A small, polar patch rich in carboxylates is an awkward thing to bind. It offers little greasy surface to bury, and any charged group or backbone carbonyl that a binder covers gives up water and needs another partner. That is the problem posed by this site on the DUF2188 domain-containing protein from Marinicauda pacifica, and the binder here is a nanobody. All structures and all gains or losses in binding below are computational predictions, with no measurement to confirm them.

Target sequence: MAQATARFVSPREDGSWDNKAANASRASSVHETQADAVEAAKTTLRNQGGGELSIQASNGQVREKVSVPGKQHARVLNQ

Starting nanobody: QVQLVETGGGLVQAGGSLRLSCAASGSTSNIIIMGWFRQAPGKEREFVATIGWRSGRTYYADSVKGRFTISRDNGKNMVYLQMHSLKPEDTAIYYCAAKAYVSGSPYYVQDYWGQGTQVTVSS

A model of the two together, with the target as the first chain:
Amino acid sequence: MAQATARFVSPREDGSWDNKAANASRASSVHETQADAVEAAKTTLRNQGGGELSIQASNGQVREKVSVPGKQHARVLNQ
Amino acid sequence: QVQLVETGGGLVQAGGSLRLSCAASGSTSNIIIMGWFRQAPGKEREFVATIGWRSGRTYYADSVKGRFTISRDNGKNMVYLQMHSLKPEDTAIYYCAAKAYVSGSPYYVQDYWGQGTQVTVSS
């Protein structure tokens, strides 16, 4: 049973956006927009071998979940 | 290393209007969000409004939506809060705030605060 890496993109009250691991209290990075935080989270997940990204709306509800494939596996397959 | 200076506070009657201004200086290229918080006597500092530095997207506390408008002037490193339909409960010290990236790290942030400007709304 492989345990998938999970990340959240979450809003702050001041309109900034966190990219954070599912079990973390501190954000890995903070961004001006949801879109910027999503791209940072996807990059992190690709570099970590893939995983699931949960994207919250401004009201804090999860609005979208995205499966992100790992970057390393794609390169190995193309050899 | 962002400095923030607020102006425009004062005394106004209920139903009136004020415009607050905030000038940013220093390492302003690192700013990601600017905005306004306020603190009434005996209460915690609360969010009022922010604007994304590059995107221009605005966010407002529910208590001020439809009455307050935040804007910015790119060329002057200025942020404004236009306040209309003021109520006595809007009485507070209004702080300009900025969130900016820390030097040497594009993902860690620091909050910067101005000295505050008093807004008093009489009934």

Numbering is sequential along each chain, not by an antibody scheme. The site includes a turn between strands, R12 to S16, a strand from S29 to H31 leading into E32, and D36 on a helix. At the start, nanobody F47, T50, Y59 and K99 meet the turn, Y101, Y107 and V109 lie along that strand, and the CDR2 backbone hydrogen-bonds to the target's E32. Each variant is compared with the parent, the best design up to that point. All replacements are in the nanobody.

I to A at position 32, in CDR1, makes the modelled interaction much weaker. The isoleucine only grazes the target's V30, H31 and E32, yet with alanine no reliable pose emerges. Such light contact does not explain so large a loss.

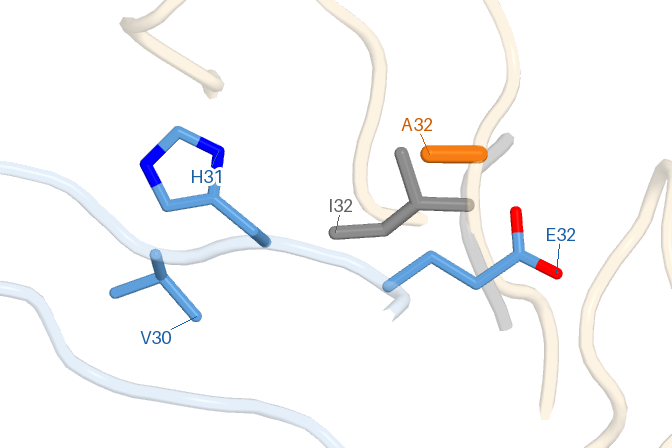
I to A at position 32 near target V30, H31 and E32, with the old side chain gray, the new one orange and target residues blue. Dashes in these pictures mark polar contacts in a single prediction; the text goes by what most predictions agree on, which may be fewer bonds.

With I to L at position 32 and Y to T at position 107, in CDR3, the modelled interaction is essentially unchanged. Leucine sits more firmly against target H31 and E32, while threonine merely brushes S28 and S29 where tyrosine rested on S29. A small gain may offset a small loss. The parent stays.

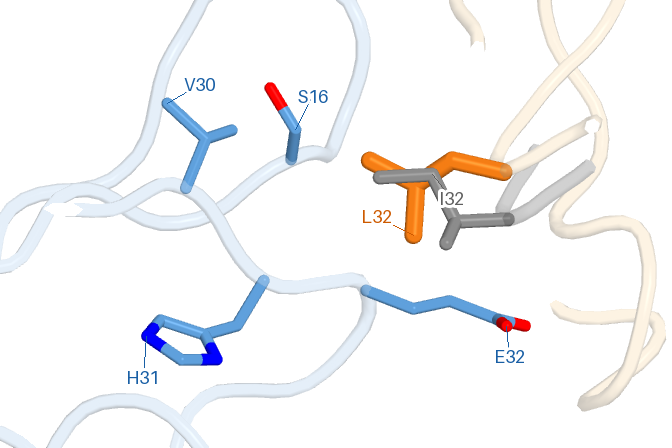
I to L at position 32, with target S16, V30, H31 and E32.

V to L at position 109, in CDR3, weakens the modelled interaction sharply. Valine lies against the target's V30, a rare hydrophobic foothold here, and the leucine variant has no dependable pose. Leucine is longer and branches farther from the backbone, so it may fit this spot poorly.

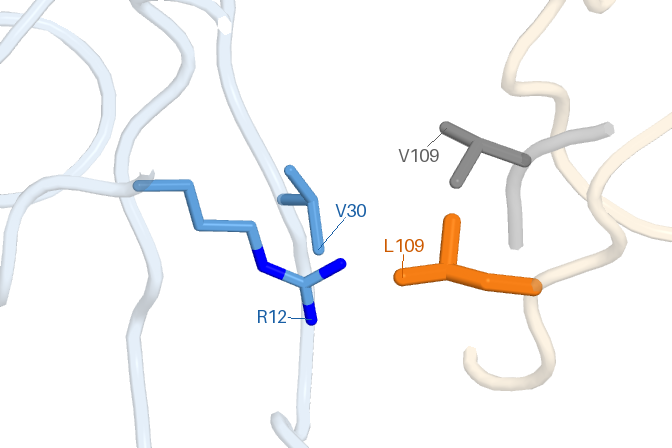
V to L at position 109, with target R12 and V30.

Y to S at position 108, also in CDR3, makes the modelled interaction stronger. The tyrosine just reaches target R26, and serine makes no lasting contact at all. With no new contact from the serine to credit, one possibility is that losing the ring lets the loop settle better. This variant becomes the parent.

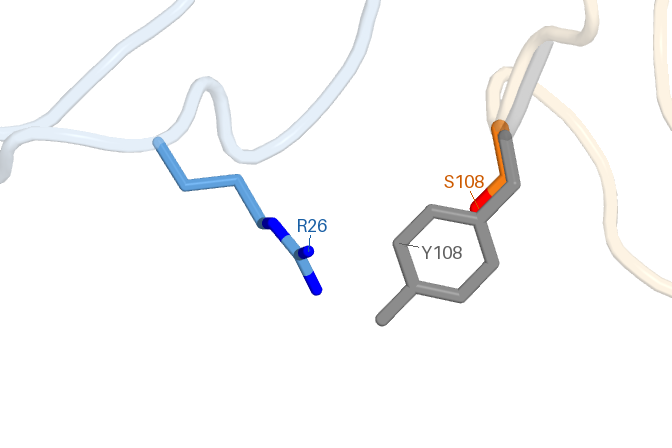
Y to S at position 108, with target R26.

Combining K to E at position 99 with V to A at position 109, both in CDR3, leaves the modelled interaction far weaker. K99 forms a salt bridge with target D14 and leans on S16, despite the like charge of R12 nearby. Glutamate would face D14 with another negative charge, and alanine would cover less of V30. No convincing pose remains, and either replacement could be responsible.

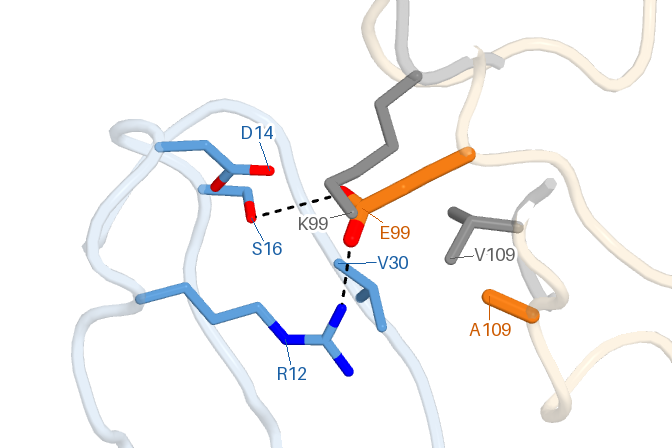
K to E at position 99 and V to A at position 109, with target R12, D14, S16 and V30.

I to A at position 32 together with Y to K at position 107 makes the modelled interaction much stronger, and the pose shifts. In the parent, Y107 lies on target S29 and H31 and pairs its backbone with V30. K107 instead hydrogen-bonds through its backbone to H31 and reaches D36, where a positive side chain should be welcome. A32 now sits against the target's E32. That glutamate loses its hydrogen bonds to the backbone of nanobody residues 53 to 55 but gains a hydrogen bond and packing from Y101, while Y59 picks up target D14.

The same alanine fared badly alone in the starting design, so its effect seems to depend on context. Lysine is not tested alone, and the gain belongs to the pair. Both carry forward, along with S108.

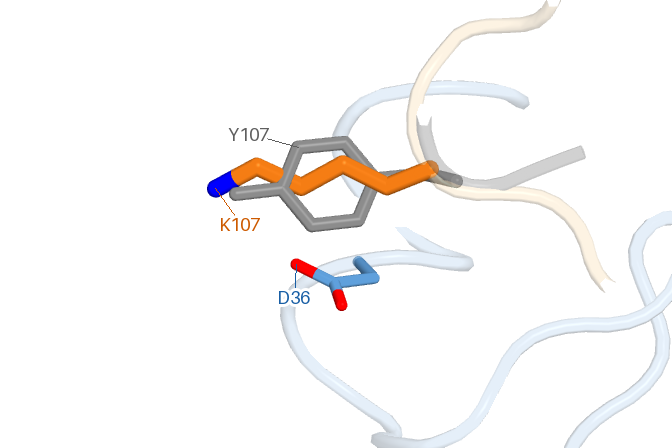
Y to K at position 107, with target D36 and the old binder superposed on the new pose.

The modelled interaction gets weaker with A to L at position 32 and Y to N at position 59, in CDR2. Leucine rests on target H31 rather than E32. Asparagine keeps G15 and hydrogen-bonds to the backbone of E13, but gives up the ring's contact with D14. The pose moves, restoring bonds from nanobody R54 and S55 to the target's E32, while Y101 lets go of E32 and K107 loses its bond to H31. This partial return to the earlier arrangement appears to be a poor trade.

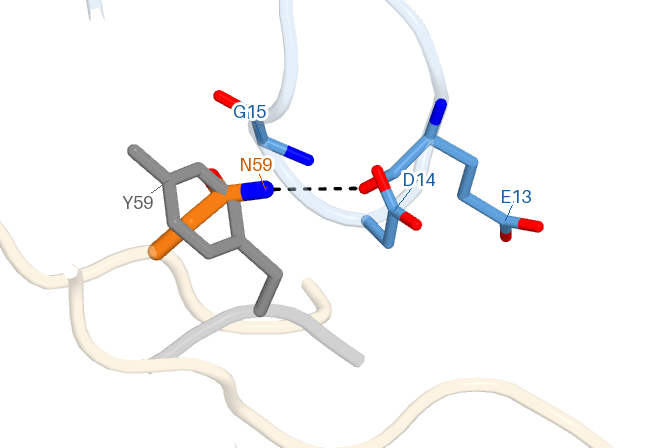
Y to N at position 59, with target E13, D14 and G15.

K to A at position 99 plus S to Q at position 108 gives a far weaker modelled interaction, in a different pose. Alanine only skims target R12 and V30, and the salt bridge to D14 is gone. Glutamine lies on R26, whereas serine was lightly touching S29 to H31. The lost charge pair is a plausible cause, though added bulk at 108 may contribute.

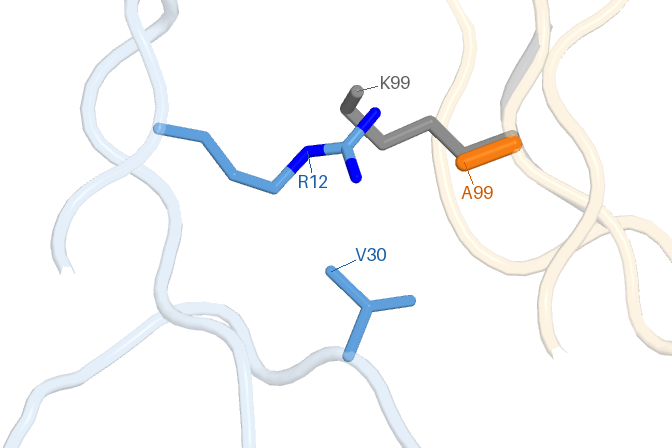
K to A at position 99, with target R12 and V30 and the old binder superposed on the new pose.

Y to D at position 59 is enough by itself to make the modelled interaction much weaker. The ring covers target D14 and G15, and with aspartate there is no trustworthy pose. The likely trouble is lost packing combined with a new carboxylate beside E13 and D14.

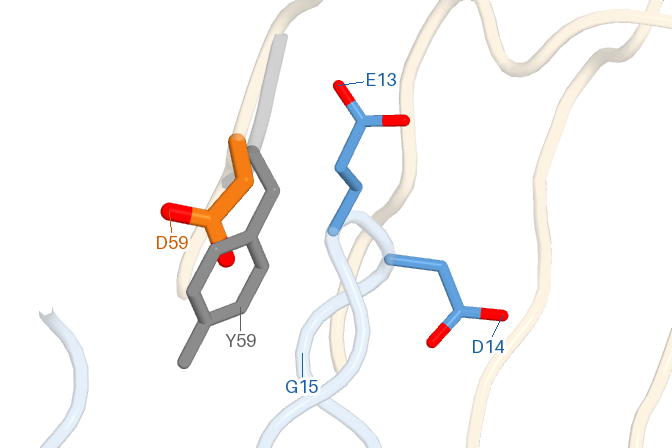
Y to D at position 59, with target E13, D14 and G15 and the variant overlaid on the parent's pose.

When K to H at position 99 is paired with K to R at position 107, the modelled interaction weakens greatly and no clear pose is found. Histidine is shorter than lysine and mostly neutral, probably a poor partner for target D14. Arginine keeps the charge that lay near D36 but is bulkier, and its own effect cannot be separated out.

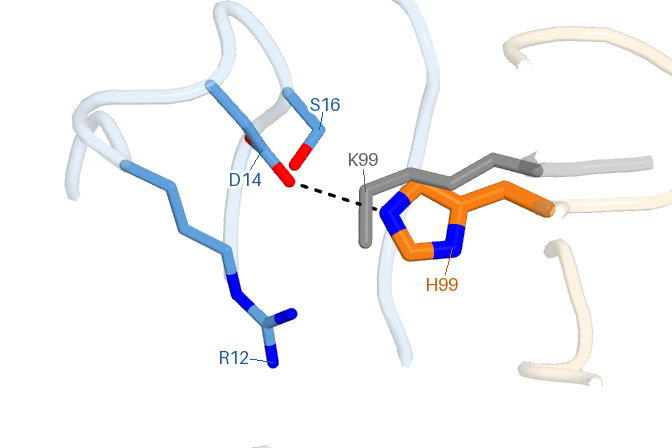
K to H at position 99, with target R12, D14 and S16.

Y to N at position 59 and K to N at position 99 likewise yield a much weaker modelled interaction, without a settled pose. Both original side chains contact target D14, one by packing and one by charge. Short, neutral amides can hydrogen-bond, but presumably replace neither function.

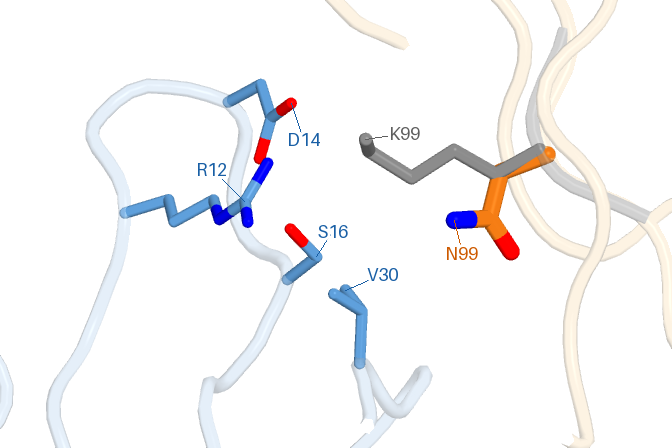
K to N at position 99, with target R12, D14, S16 and V30 and the variant overlaid on the parent's pose.

For A to S at position 32 with V to R at position 109, the modelled interaction is far weaker and the pose uncertain. In this parent, V109 pairs backbone to backbone with target V30 and nestles against V30 and H31. Arginine would put a long cation into that spot, near the target's R12. It seems a likelier culprit than the small hydroxyl added beside target E32, but neither is isolated.

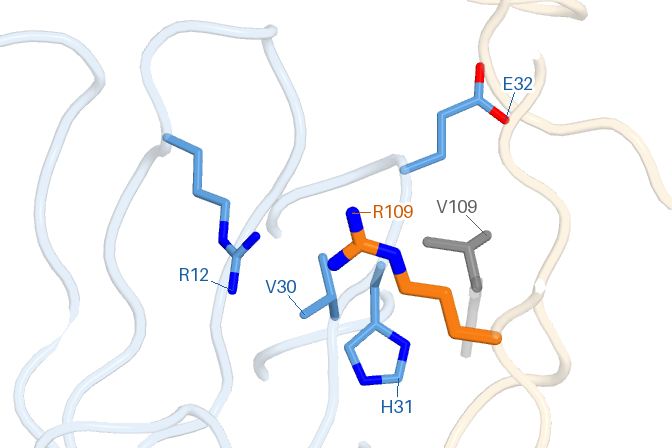
V to R at position 109, with target R12, V30, H31 and E32.

Replacing K with Q at position 99 and V with M at position 109 weakens the modelled interaction drastically, again with no reliable pose. Glutamine has much of lysine's reach but no charge for target D14. Methionine is hydrophobic but lacks valine's compact, branched shape for V30 and H31. Partial resemblance seems insufficient at one or both positions.

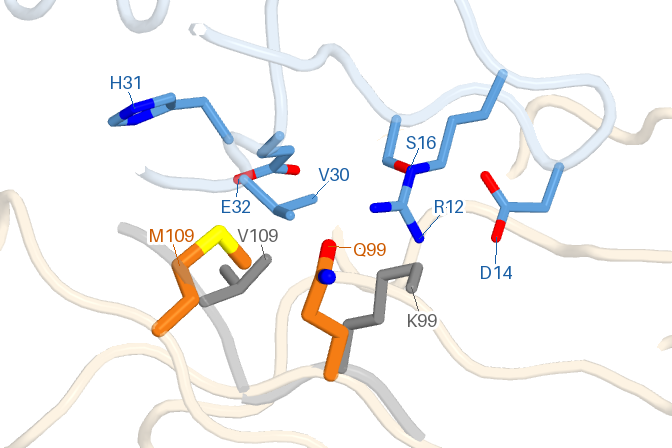
K to Q at position 99 and V to M at position 109, with target R12, D14, S16, V30, H31 and E32 and the variant overlaid on the parent's pose.

K to M at position 107 with V to I at position 109 makes the modelled interaction weaker. Isoleucine, beta-branched like valine and so suited to strand pairing, retains valine's contacts with target V30 and H31. Methionine keeps the backbone bond to H31 but loses D36. That suggests the lysine's charge is useful, although isoleucine's extra carbon could also carry a cost.

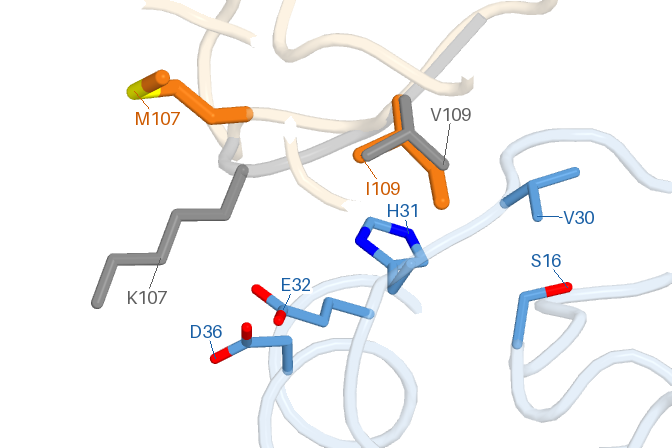
V to I at position 109 and K to M at position 107, with target S16, V30, H31, E32 and D36.

A much weaker modelled interaction follows T to K at position 50 and Y to N at position 59, both in CDR2. T50 sits against target D14 and hydrogen-bonds to its backbone, and Y59 covers D14 and G15. The variant has no credible pose. Lysine may be too long for this position even beside an acid, though the lost ring clouds that reading.

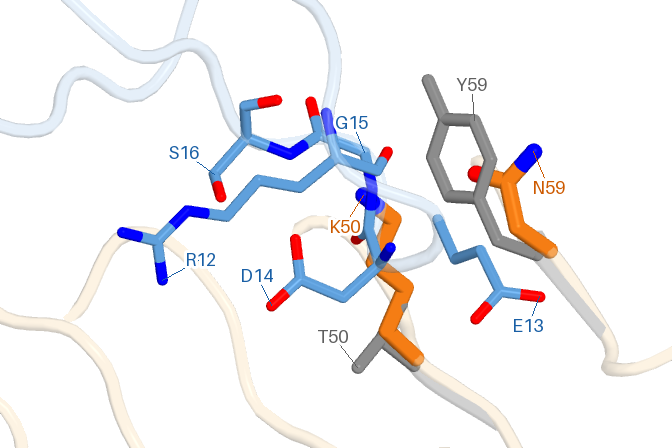
T to K at position 50 and Y to N at position 59, with target R12 through S16 and the variant overlaid on the parent's pose.

With M to I at position 34, in CDR1, and G to K at position 52, in CDR2, the modelled interaction gets stronger. Neither residue at 34 keeps steady contact with the target, nor does the glycine. K52, however, lies against target G15 and hydrogen-bonds to the backbones of G15 and E32, linking the two segments of the site. Lysine's amine is a good donor for exposed carbonyls. K99 also gains contact with target V30. The contacts point to K52, but I34 could help from within the fold, and both enter the new parent.

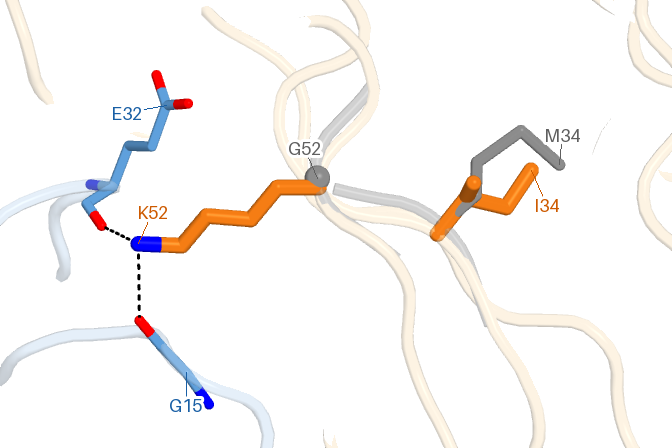
G to K at position 52 and M to I at position 34, with target G15 and E32.

T to S at position 50 leaves the modelled interaction about as strong as before. Serine preserves both the packing on target D14 and the hydrogen bond to its backbone, so threonine's methyl appears dispensable. The parent keeps T50.

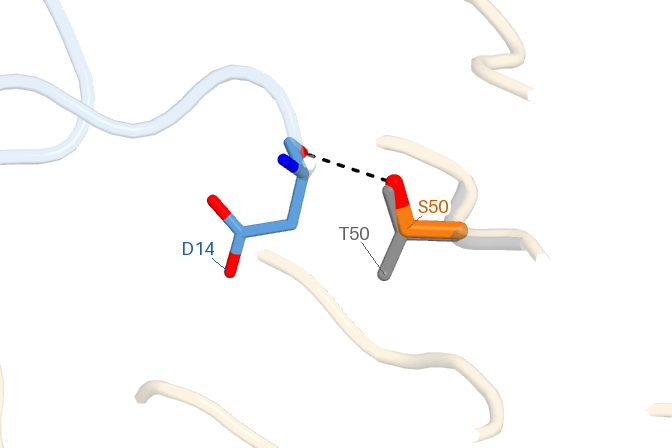
T to S at position 50, with target D14.

N to S at position 30, in CDR1, combined with T to S at position 50, makes no appreciable difference to the modelled interaction. Neither side chain at nanobody position 30 engages the target consistently, and S50 again reproduces threonine's contacts with D14. Neither replacement is kept.

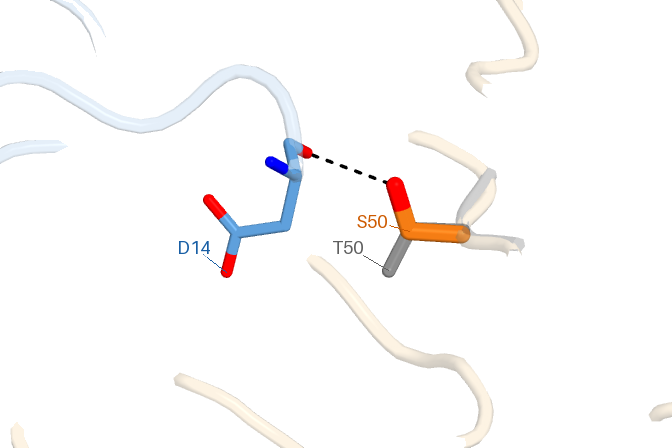
T to S at position 50, with target D14.

The best design overall carries A32, I34, K52, K107 and S108. Its modelled interaction is much stronger than the starting nanobody's, and its interface is predicted with confidence.

Best design: QVQLVETGGGLVQAGGSLRLSCAASGSTSNIAIIGWFRQAPGKEREFVATIKWRSGRTYYADSVKGRFTISRDNGKNMVYLQMHSLKPEDTAIYYCAAKAYVSGSPKSVQDYWGQGTQVTVSS

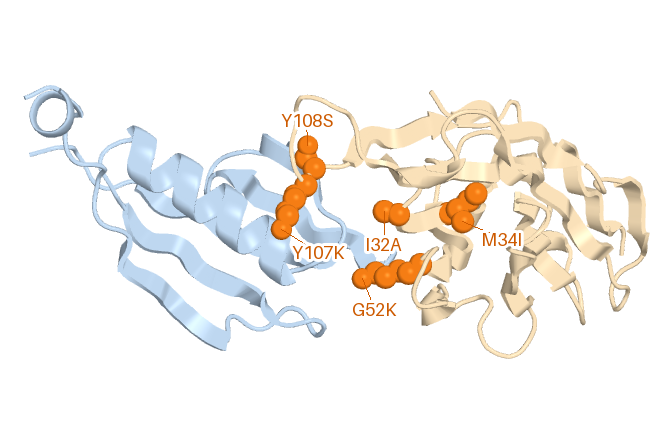
The whole final complex, with the target pale blue, the nanobody pale orange and side chains that differ from the start as orange spheres.

The predictions favor a binder that surrounds the target's D14 turn with aromatic packing from F47 and Y59, a small hydroxyl side chain at 50, and a salt bridge from K99. Every variant lacking that lysine has a far weaker modelled interaction, though each carries a second replacement. Along the target's V30 and H31, they favor backbone pairing with a compact, beta-branched residue at 109, preferably valine. The target's E32 is met by Y101, I33 and A32, with that alanine favored only in the design that also has S108 and K107.

Added lysines appear useful where they have room and a partner, at 107 toward D36 and at 52 toward the backbones of G15 and E32. Position 108 does better with serine than tyrosine. The predictions argue against acidic side chains facing the turn, giving up the ring at 59, long side chains at 50 or 109, and adding positive charge simply because the site is acidic.